# Side-chain changes in a nanobody against interleukin-11 receptor subunit alpha

The target was the Ig-like C2-type domain of human interleukin-11 receptor subunit alpha: PQAWGPPGVQYGQPGRSVKLCCPGVTAGDPVSWFRDGEPKLLQGPDSGLGHELVLAQADSTDEGTYICQTLDGALGGTVTLQLG

The starting binder was a 123-residue nanobody: QWQLVESGGGLVQAGGSLRLSCTASGFTLRDFSAGWYRQTAGNEREWVAIIDIGGSSGYADSVKGRFTISRDNAKNTVYLQMNSLKPEDTAVYYCAARKPIRSISGEISPPYWGQGTPVTVSS

Predicted complex (target, then binder):
Amino acid sequence: PQAWGPPGVQYGQPGRSVKLCCPGVTAGDPVSWFRDGEPKLLQGPDSGLGHELVLAQADSTDEGTYICQTLDGALGGTVTLQLG
Amino acid sequence: QWQLVESGGGLVQAGGSLRLSCTASGFTLRDFSAGWYRQTAGNEREWVAIIDIGGSSGYADSVKGRFTISRDNAKNTVYLQMNSLKPEDTAVYYCAARKPIRSISGEISPPYWGQGTPVTVSS
Repeated sequence: PQAWGPPGVQYGQPGRSVKLCCPGVTAGDPVSWFRDGEPKLLQGPDSGLGHELVLAQADSTDEGTYICQTLDGALGGTVTLQLG
Repeated sequence: QWQLVESGGGLVQAGGSLRLSCTASGFTLRDFSAGWYRQTAGNEREWVAIIDIGGSSGYADSVKGRFTISRDNAKNTVYLQMNSLKPEDTAVYYCAARKPIRSISGEISPPYWGQGTPVTVSS
């Protein structure tokens, strides 16, 4: 198996909406989103925003690293959110 | 000895229904994302439906409202209920399952694939 590319860093503002994009994935591809180190699925492909994760009114608890991936693992990556 | 085995394909008239099954042996599907792809001769394999480890599901636009994916972890099986079938649904249907990574230290693994089950929808 091949590792995805290096993690990206995305910046946002506290109290604002933040949109995280899955690297290399286009609209229409199904992705799942996880928070790094957490087993629970954060957002699945049925959200209508499959390649994007939208965080409404982000706060400090949302900072950290997120993982997205397609079913076959061919596309995906990590995004680190920093607010401020 | 790790396998996915599809069943339930066949010949059906347009407007009809089929239910595909995909049963895993040698591993437990509970921790896997699973789904269905389909392929016609000379074309790339096309995503059809996915069900994630949390039970969230997604569908390709061409099948939304007609197909339903589900899983039964006790039977180690994923199903695709296909209703209102059209001739353009004719394809070989493949089941796939992959354990998603959930930490940055996780290693990407390839999916398991089934052998495929042919579906023919006649007009």

The site spanned target strands bearing Phe34, Ile67 and Gln69, flanked by Trp4 and loops carrying Pro30, Asp36, Pro39 and Leu71. The nanobody covered it mainly with CDR3, helped by CDR2 and the framework. Numbering is sequential along each chain and follows no antibody scheme. All structures and binding outcomes here were computed, not measured.

## 1. R98H

R98H was strongly disfavored by the calculation relative to the starting sequence. In CDR3, Arg98 had hydrogen-bonded to target Gln69 and the backbone of Thr70 and Leu71, while lying against Leu71, Asp72 and Gly73. The mutant could not be placed reliably, probably because histidine is too short to span that network.

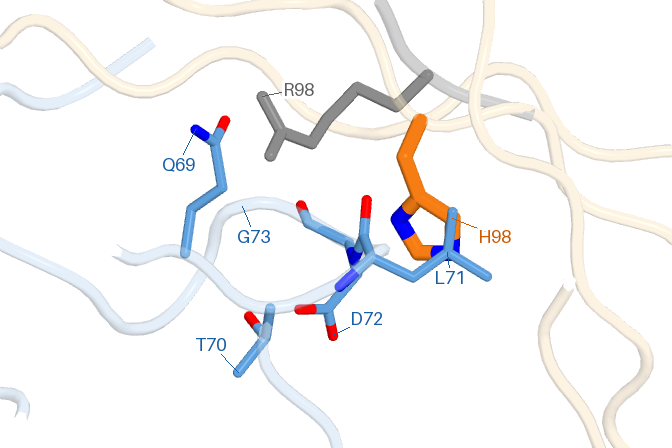
R98H is overlaid on the parent pose, with the old side chain gray, the new one orange and target Gln69 through Gly73 blue. Only one of the repeated predictions is pictured each time, with dashes for its possible hydrogen bonds; the discussion ignores those that don't recur across predictions.

## 2. G54E+R102E

G54E+R102E was expected to be a much weaker binder. Gly54 in CDR2 had no stable contact, but Arg102 in CDR3 had rested on target Phe34 and Pro39 and hydrogen-bonded to the backbone of Gly37 and Pro39. No dependable complex emerged. Added negative charge near target Asp36 and Glu38 may have hurt, though neither change was tested alone.

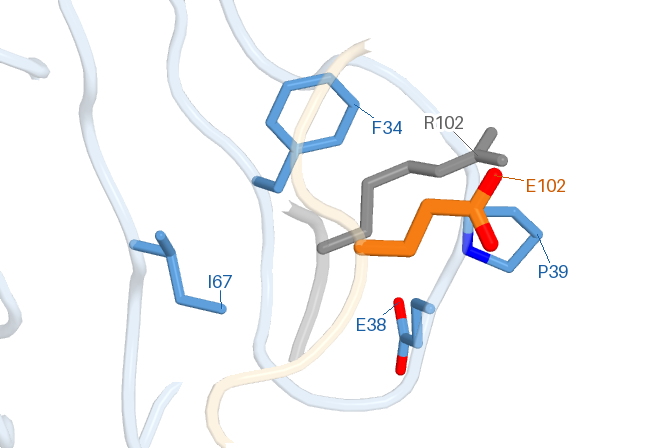
R102E is shown with target Phe34, Glu38, Pro39 and Ile67.

## 3. G35D+S57D+P111A

G35D+S57D+P111A underperformed badly in silico. Binder Gly35 and Ser57 had grazed target Leu71 and Asp46, respectively, and binder Pro111 had leaned on target Asp72. The mutant's binding mode was uncertain. Carboxylates beside a hydrophobic and an acidic residue could be responsible, as could a looser CDR3.

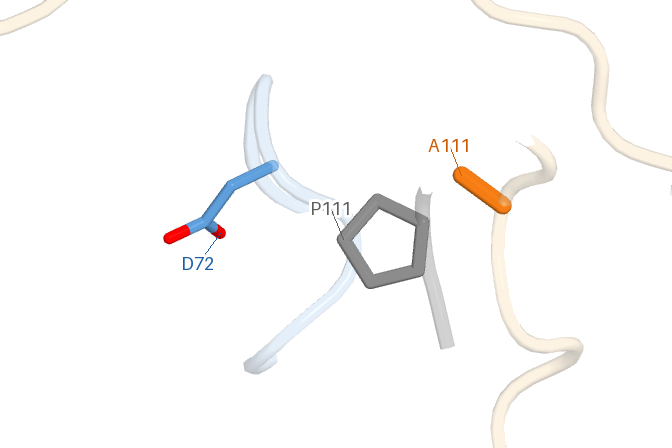
P111A is shown beside target Asp72.

## 4. S109W

S109W was far inferior by the score. Ser109 in CDR3 had made no persistent target contact, and the tryptophan mutant had no reliable placement, so the contacts did not explain the loss.

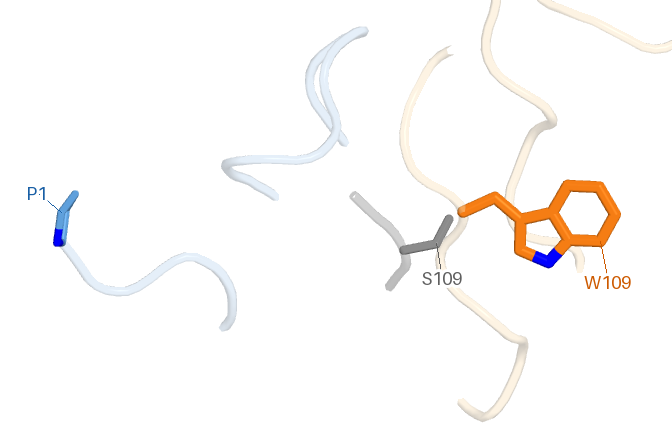
S109W appears with target Pro1.

## 5. A96Y

A96Y was expected to reduce affinity sharply. Ala96, at the base of CDR3, had just brushed target Leu71. The new arrangement was unresolved, but there may have been no room for an aromatic ring.

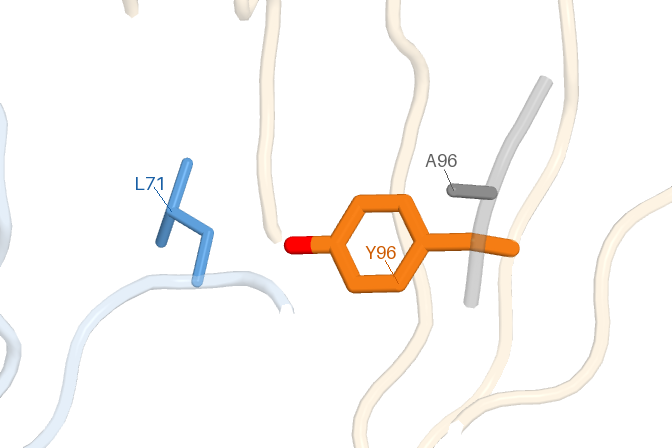
A96Y is drawn next to target Leu71.

## 6. I101F+S109L

The calculation heavily disfavored I101F+S109L. Binder Ile101 had nestled against target Trp4 and Ile67, its backbone hydrogen-bonding to Gln69. The mutant gave no trustworthy complex. Phenylalanine may fit that patch poorly, but binder position 109 had already proved sensitive to a larger residue.

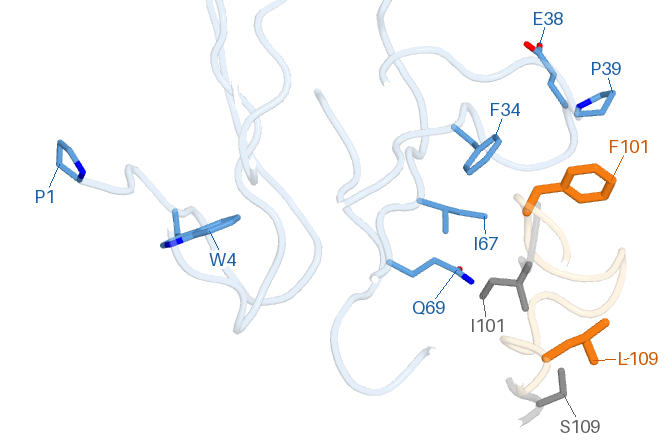
I101F+S109L is shown with target residues including Pro1, Trp4, Ile67 and Gln69.

## 7. D52I

D52I underperformed the parent sequence in silico. Asp52 in CDR2 had sat against target Leu41, while the isoleucine's contacts could not be established. Despite that hydrophobic neighbor, the position may need a polar group.

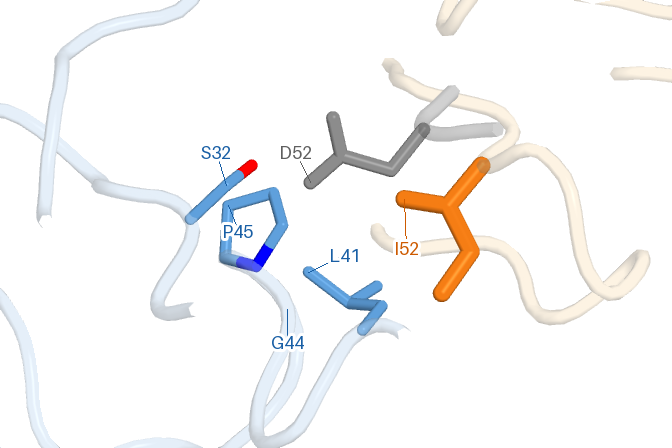
D52I appears among target Ser32, Leu41, Gly44 and Pro45.

## 8. I104F+I108L

I104F+I108L was expected to bind far more weakly. In CDR3, Ile104 had contacted target Asp36 and Ile67, with a backbone hydrogen bond to Asp36, and Ile108 had covered target Pro1, Ala3 and Trp4. The mutant found no convincing orientation. Both changes preserved hydrophobicity, suggesting that shape mattered at one or both positions.

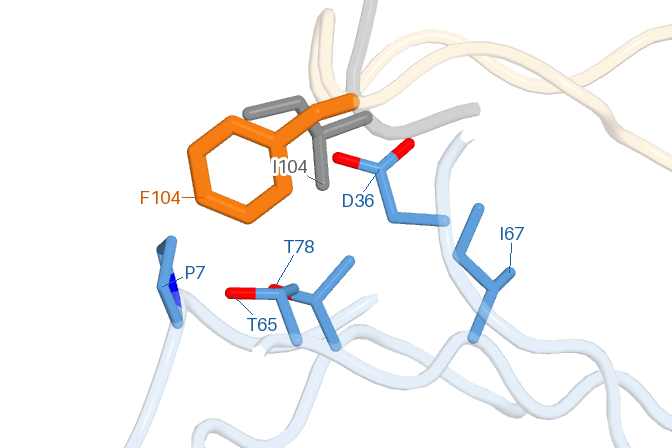
I104F is drawn with target Pro7, Asp36, Thr65, Ile67 and Thr78.

## 9. D52V

By the score, D52V was inferior to the parent sequence. Whether valine kept binder Asp52's contact with target Leu41 was unclear, as the complex was poorly defined. Since both isoleucine and the smaller valine lost ground, the missing carboxylate seemed a likelier cause than bulk.

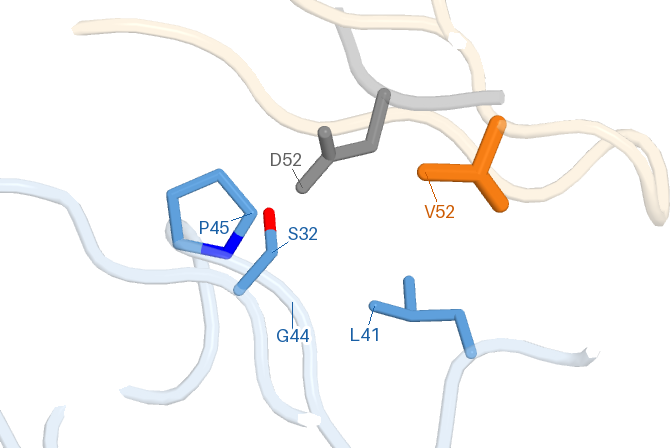
D52V is shown near target Ser32, Leu41, Gly44 and Pro45.

## 10. I108Y

I108Y was expected to enhance affinity, and this mutant became the parent sequence. Binder residue 108 traded target Pro1, Ala3 and Trp4 for Gly73, while binder Ile50 shifted from target Pro45 to Leu49. Glycine leaves backbone exposed for a flat ring to lie on, which may explain the gain.

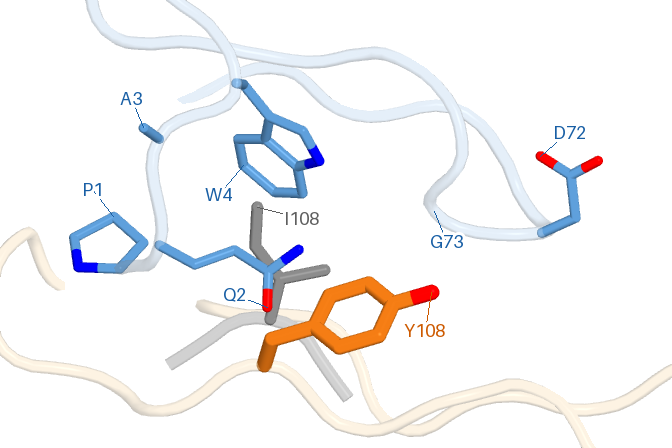
I108Y appears with target Pro1 through Trp4, Asp72 and Gly73.

## 11. S56N+P100T

S56N+P100T greatly underperformed the new parent sequence in silico. Ser56 in CDR2 had only skimmed target Leu41, Gln43 and Leu49, whereas Pro100 in CDR3 had rested on target Phe34. No clear binding mode remained. Losing proline's ring and backbone restraint was a plausible but unisolated cause.

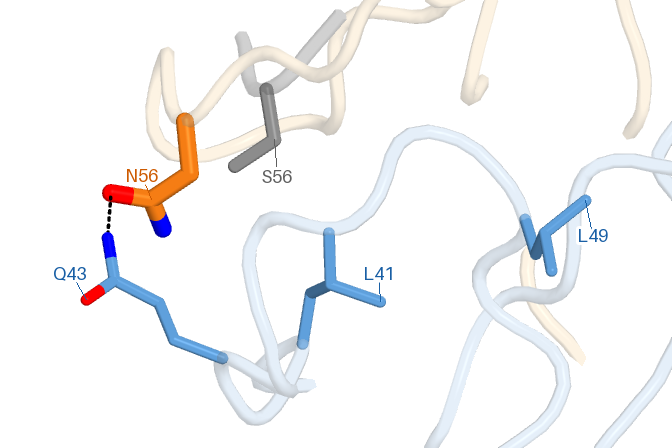
S56N is drawn with target Leu41, Gln43 and Leu49.

## 12. S33P+S56N+P100I

S33P+S56N+P100I was strongly disfavored by the calculation. Binder Ser33 had lightly touched target Ser32 and Leu71, and the binder again gave up the proline facing target Phe34. With the mutant's placement uncertain, the cause could be that loss, a CDR1 distorted by the new proline, or the recurring Asn56 in CDR2.

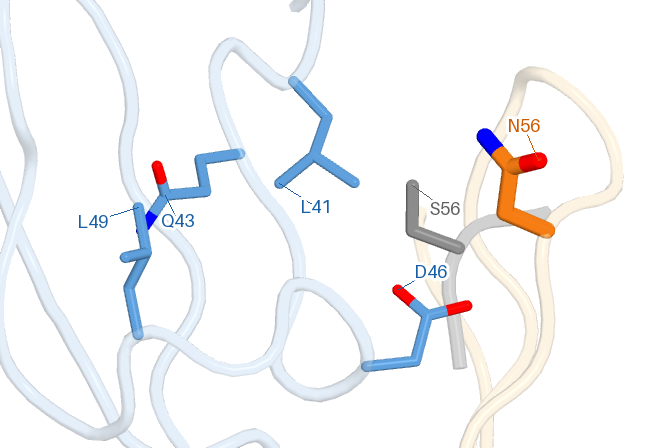
S56N is shown near target Leu41, Gln43, Asp46 and Leu49.

## 13. F32H

F32H was expected to leave affinity essentially unchanged and was not kept. Neither ring at this CDR1 position engaged the target consistently, which probably explains the tolerance.

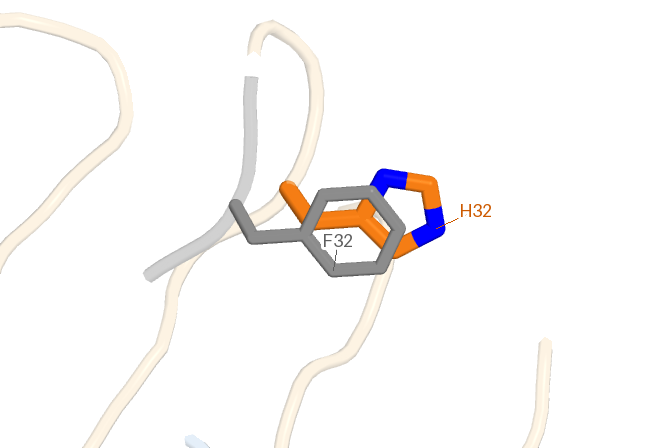
F32H is shown with no target residue close enough to draw.

## 14. R102Y+Y108I

R102Y+Y108I was superior by the score and became the parent sequence. Binder Tyr102 kept the contacts with target Phe34 and Pro39 and the backbone hydrogen bond with Gly37, lost the hydrogen bond to Pro39, and added packing against Glu38. Binder Ile108 returned from target Gly73 to Pro1 and Trp4, and binder Ile104 picked up target Thr78.

Because Y108I undid the earlier change, this mutant differed from the start only by R102Y, which therefore accounted for its advantage over the start. A broad ring probably suits that aromatic and proline surface better than a flexible arginine.

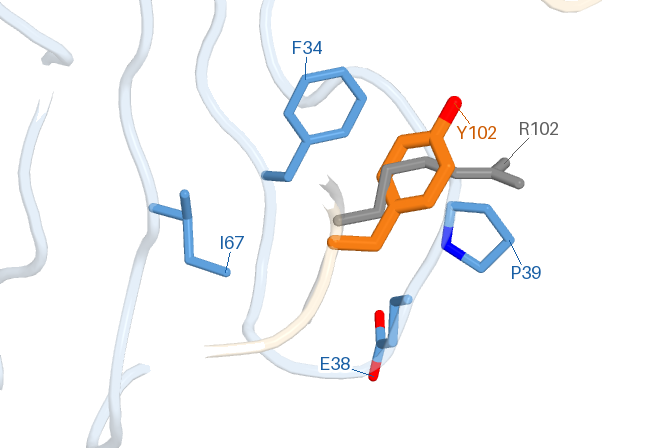
R102Y appears with target Phe34, Glu38, Pro39 and Ile67.

## 15. S56G+G58A+G106Q

S56G+G58A+G106Q was expected to be a stronger binder, and all three changes were carried forward. In the parent sequence, binder Ser56 had hydrogen-bonded to the target's Gln43 backbone and pressed on Leu49; glycine merely grazed target Gly44, Pro45 and Leu49. Binder Ala58 settled onto target Pro30 and Leu49, where glycine had scarcely reached Leu49. Binder residue 106 stayed in marginal contact with target Pro1, and binder Ile104 let go of target Thr78. Hydrophobic packing by the new methyl group was an attractive explanation, but no mutant isolated it.

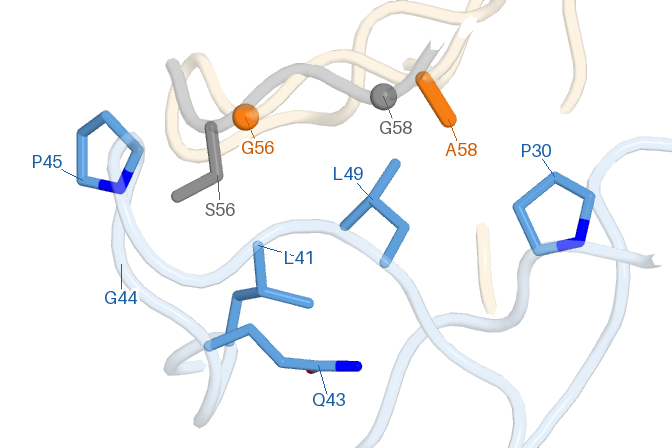
S56G+G58A is drawn with target Pro30, Leu41, Gln43 through Pro45, and Leu49.

## 16. I104R+Q106Y

I104R+Q106Y was disfavored by the calculation. Binder Arg104 kept the backbone hydrogen bond to target Asp36 and added a salt bridge with it, but exchanged target Ile67 for Thr78. Binder Tyr106 made no lasting contact, and binder Ile101 and Ile108 both came away from target Pro1. The salt bridge apparently did not repay the lost hydrophobic packing, though either change could be responsible.

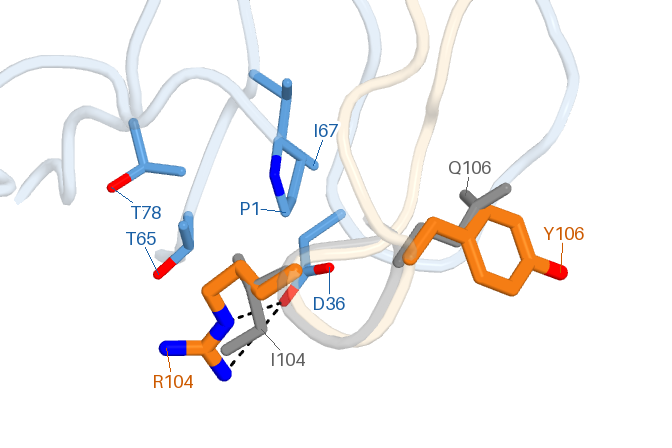
I104R+Q106Y is shown with target Pro1, Asp36, Thr65, Ile67 and Thr78.

## The overall best and what this target wants

The best design was mutant 15, carrying S56G+G58A+R102Y+G106Q relative to the start: QWQLVESGGGLVQAGGSLRLSCTASGFTLRDFSAGWYRQTAGNEREWVAIIDIGGGSAYADSVKGRFTISRDNAKNTVYLQMNSLKPEDTAVYYCAARKPIYSISQEISPPYWGQGTPVTVSS

It far outperformed the start in silico, and its interface was predicted with moderate confidence.

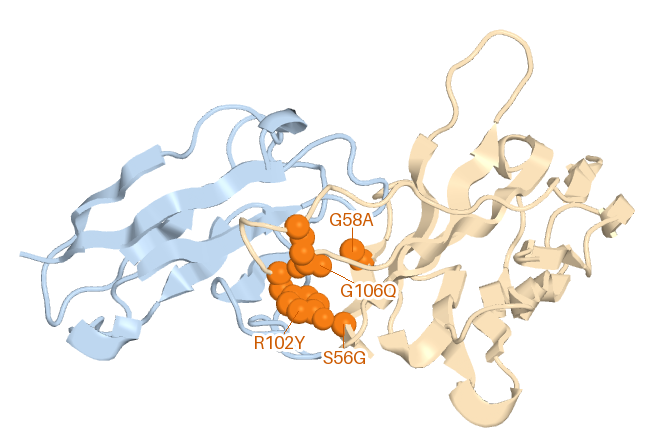
The final complex is shown with the target pale blue, the binder pale orange and side chains that differ from the start as orange spheres.

The predictions favored an interface carried by CDR3, with binder Arg98 hydrogen-bonding along target Gln69 to Leu71, and binder Pro100 and an aromatic Tyr102 against target Phe34. They also favored isoleucines at binder positions 101, 104 and 108 over the target's Pro1, Trp4 and Ile67, although tyrosine did better at 108 when paired with Arg102. In CDR2, they preferred a polar Asp52, which hydrogen-bonded to target Ser32 in the final model. Small Gly56 and Ala58 in that loop were favored as a set with Gln106 in CDR3.

The binder changes they disfavored individually were histidine at 98, branched hydrophobic residues at 52, and large aromatics at 96 or 109. Added acidic residues, replacements of Pro100, and phenylalanine or arginine in place of the CDR3 isoleucines also looked best avoided, though that evidence came only from combined changes.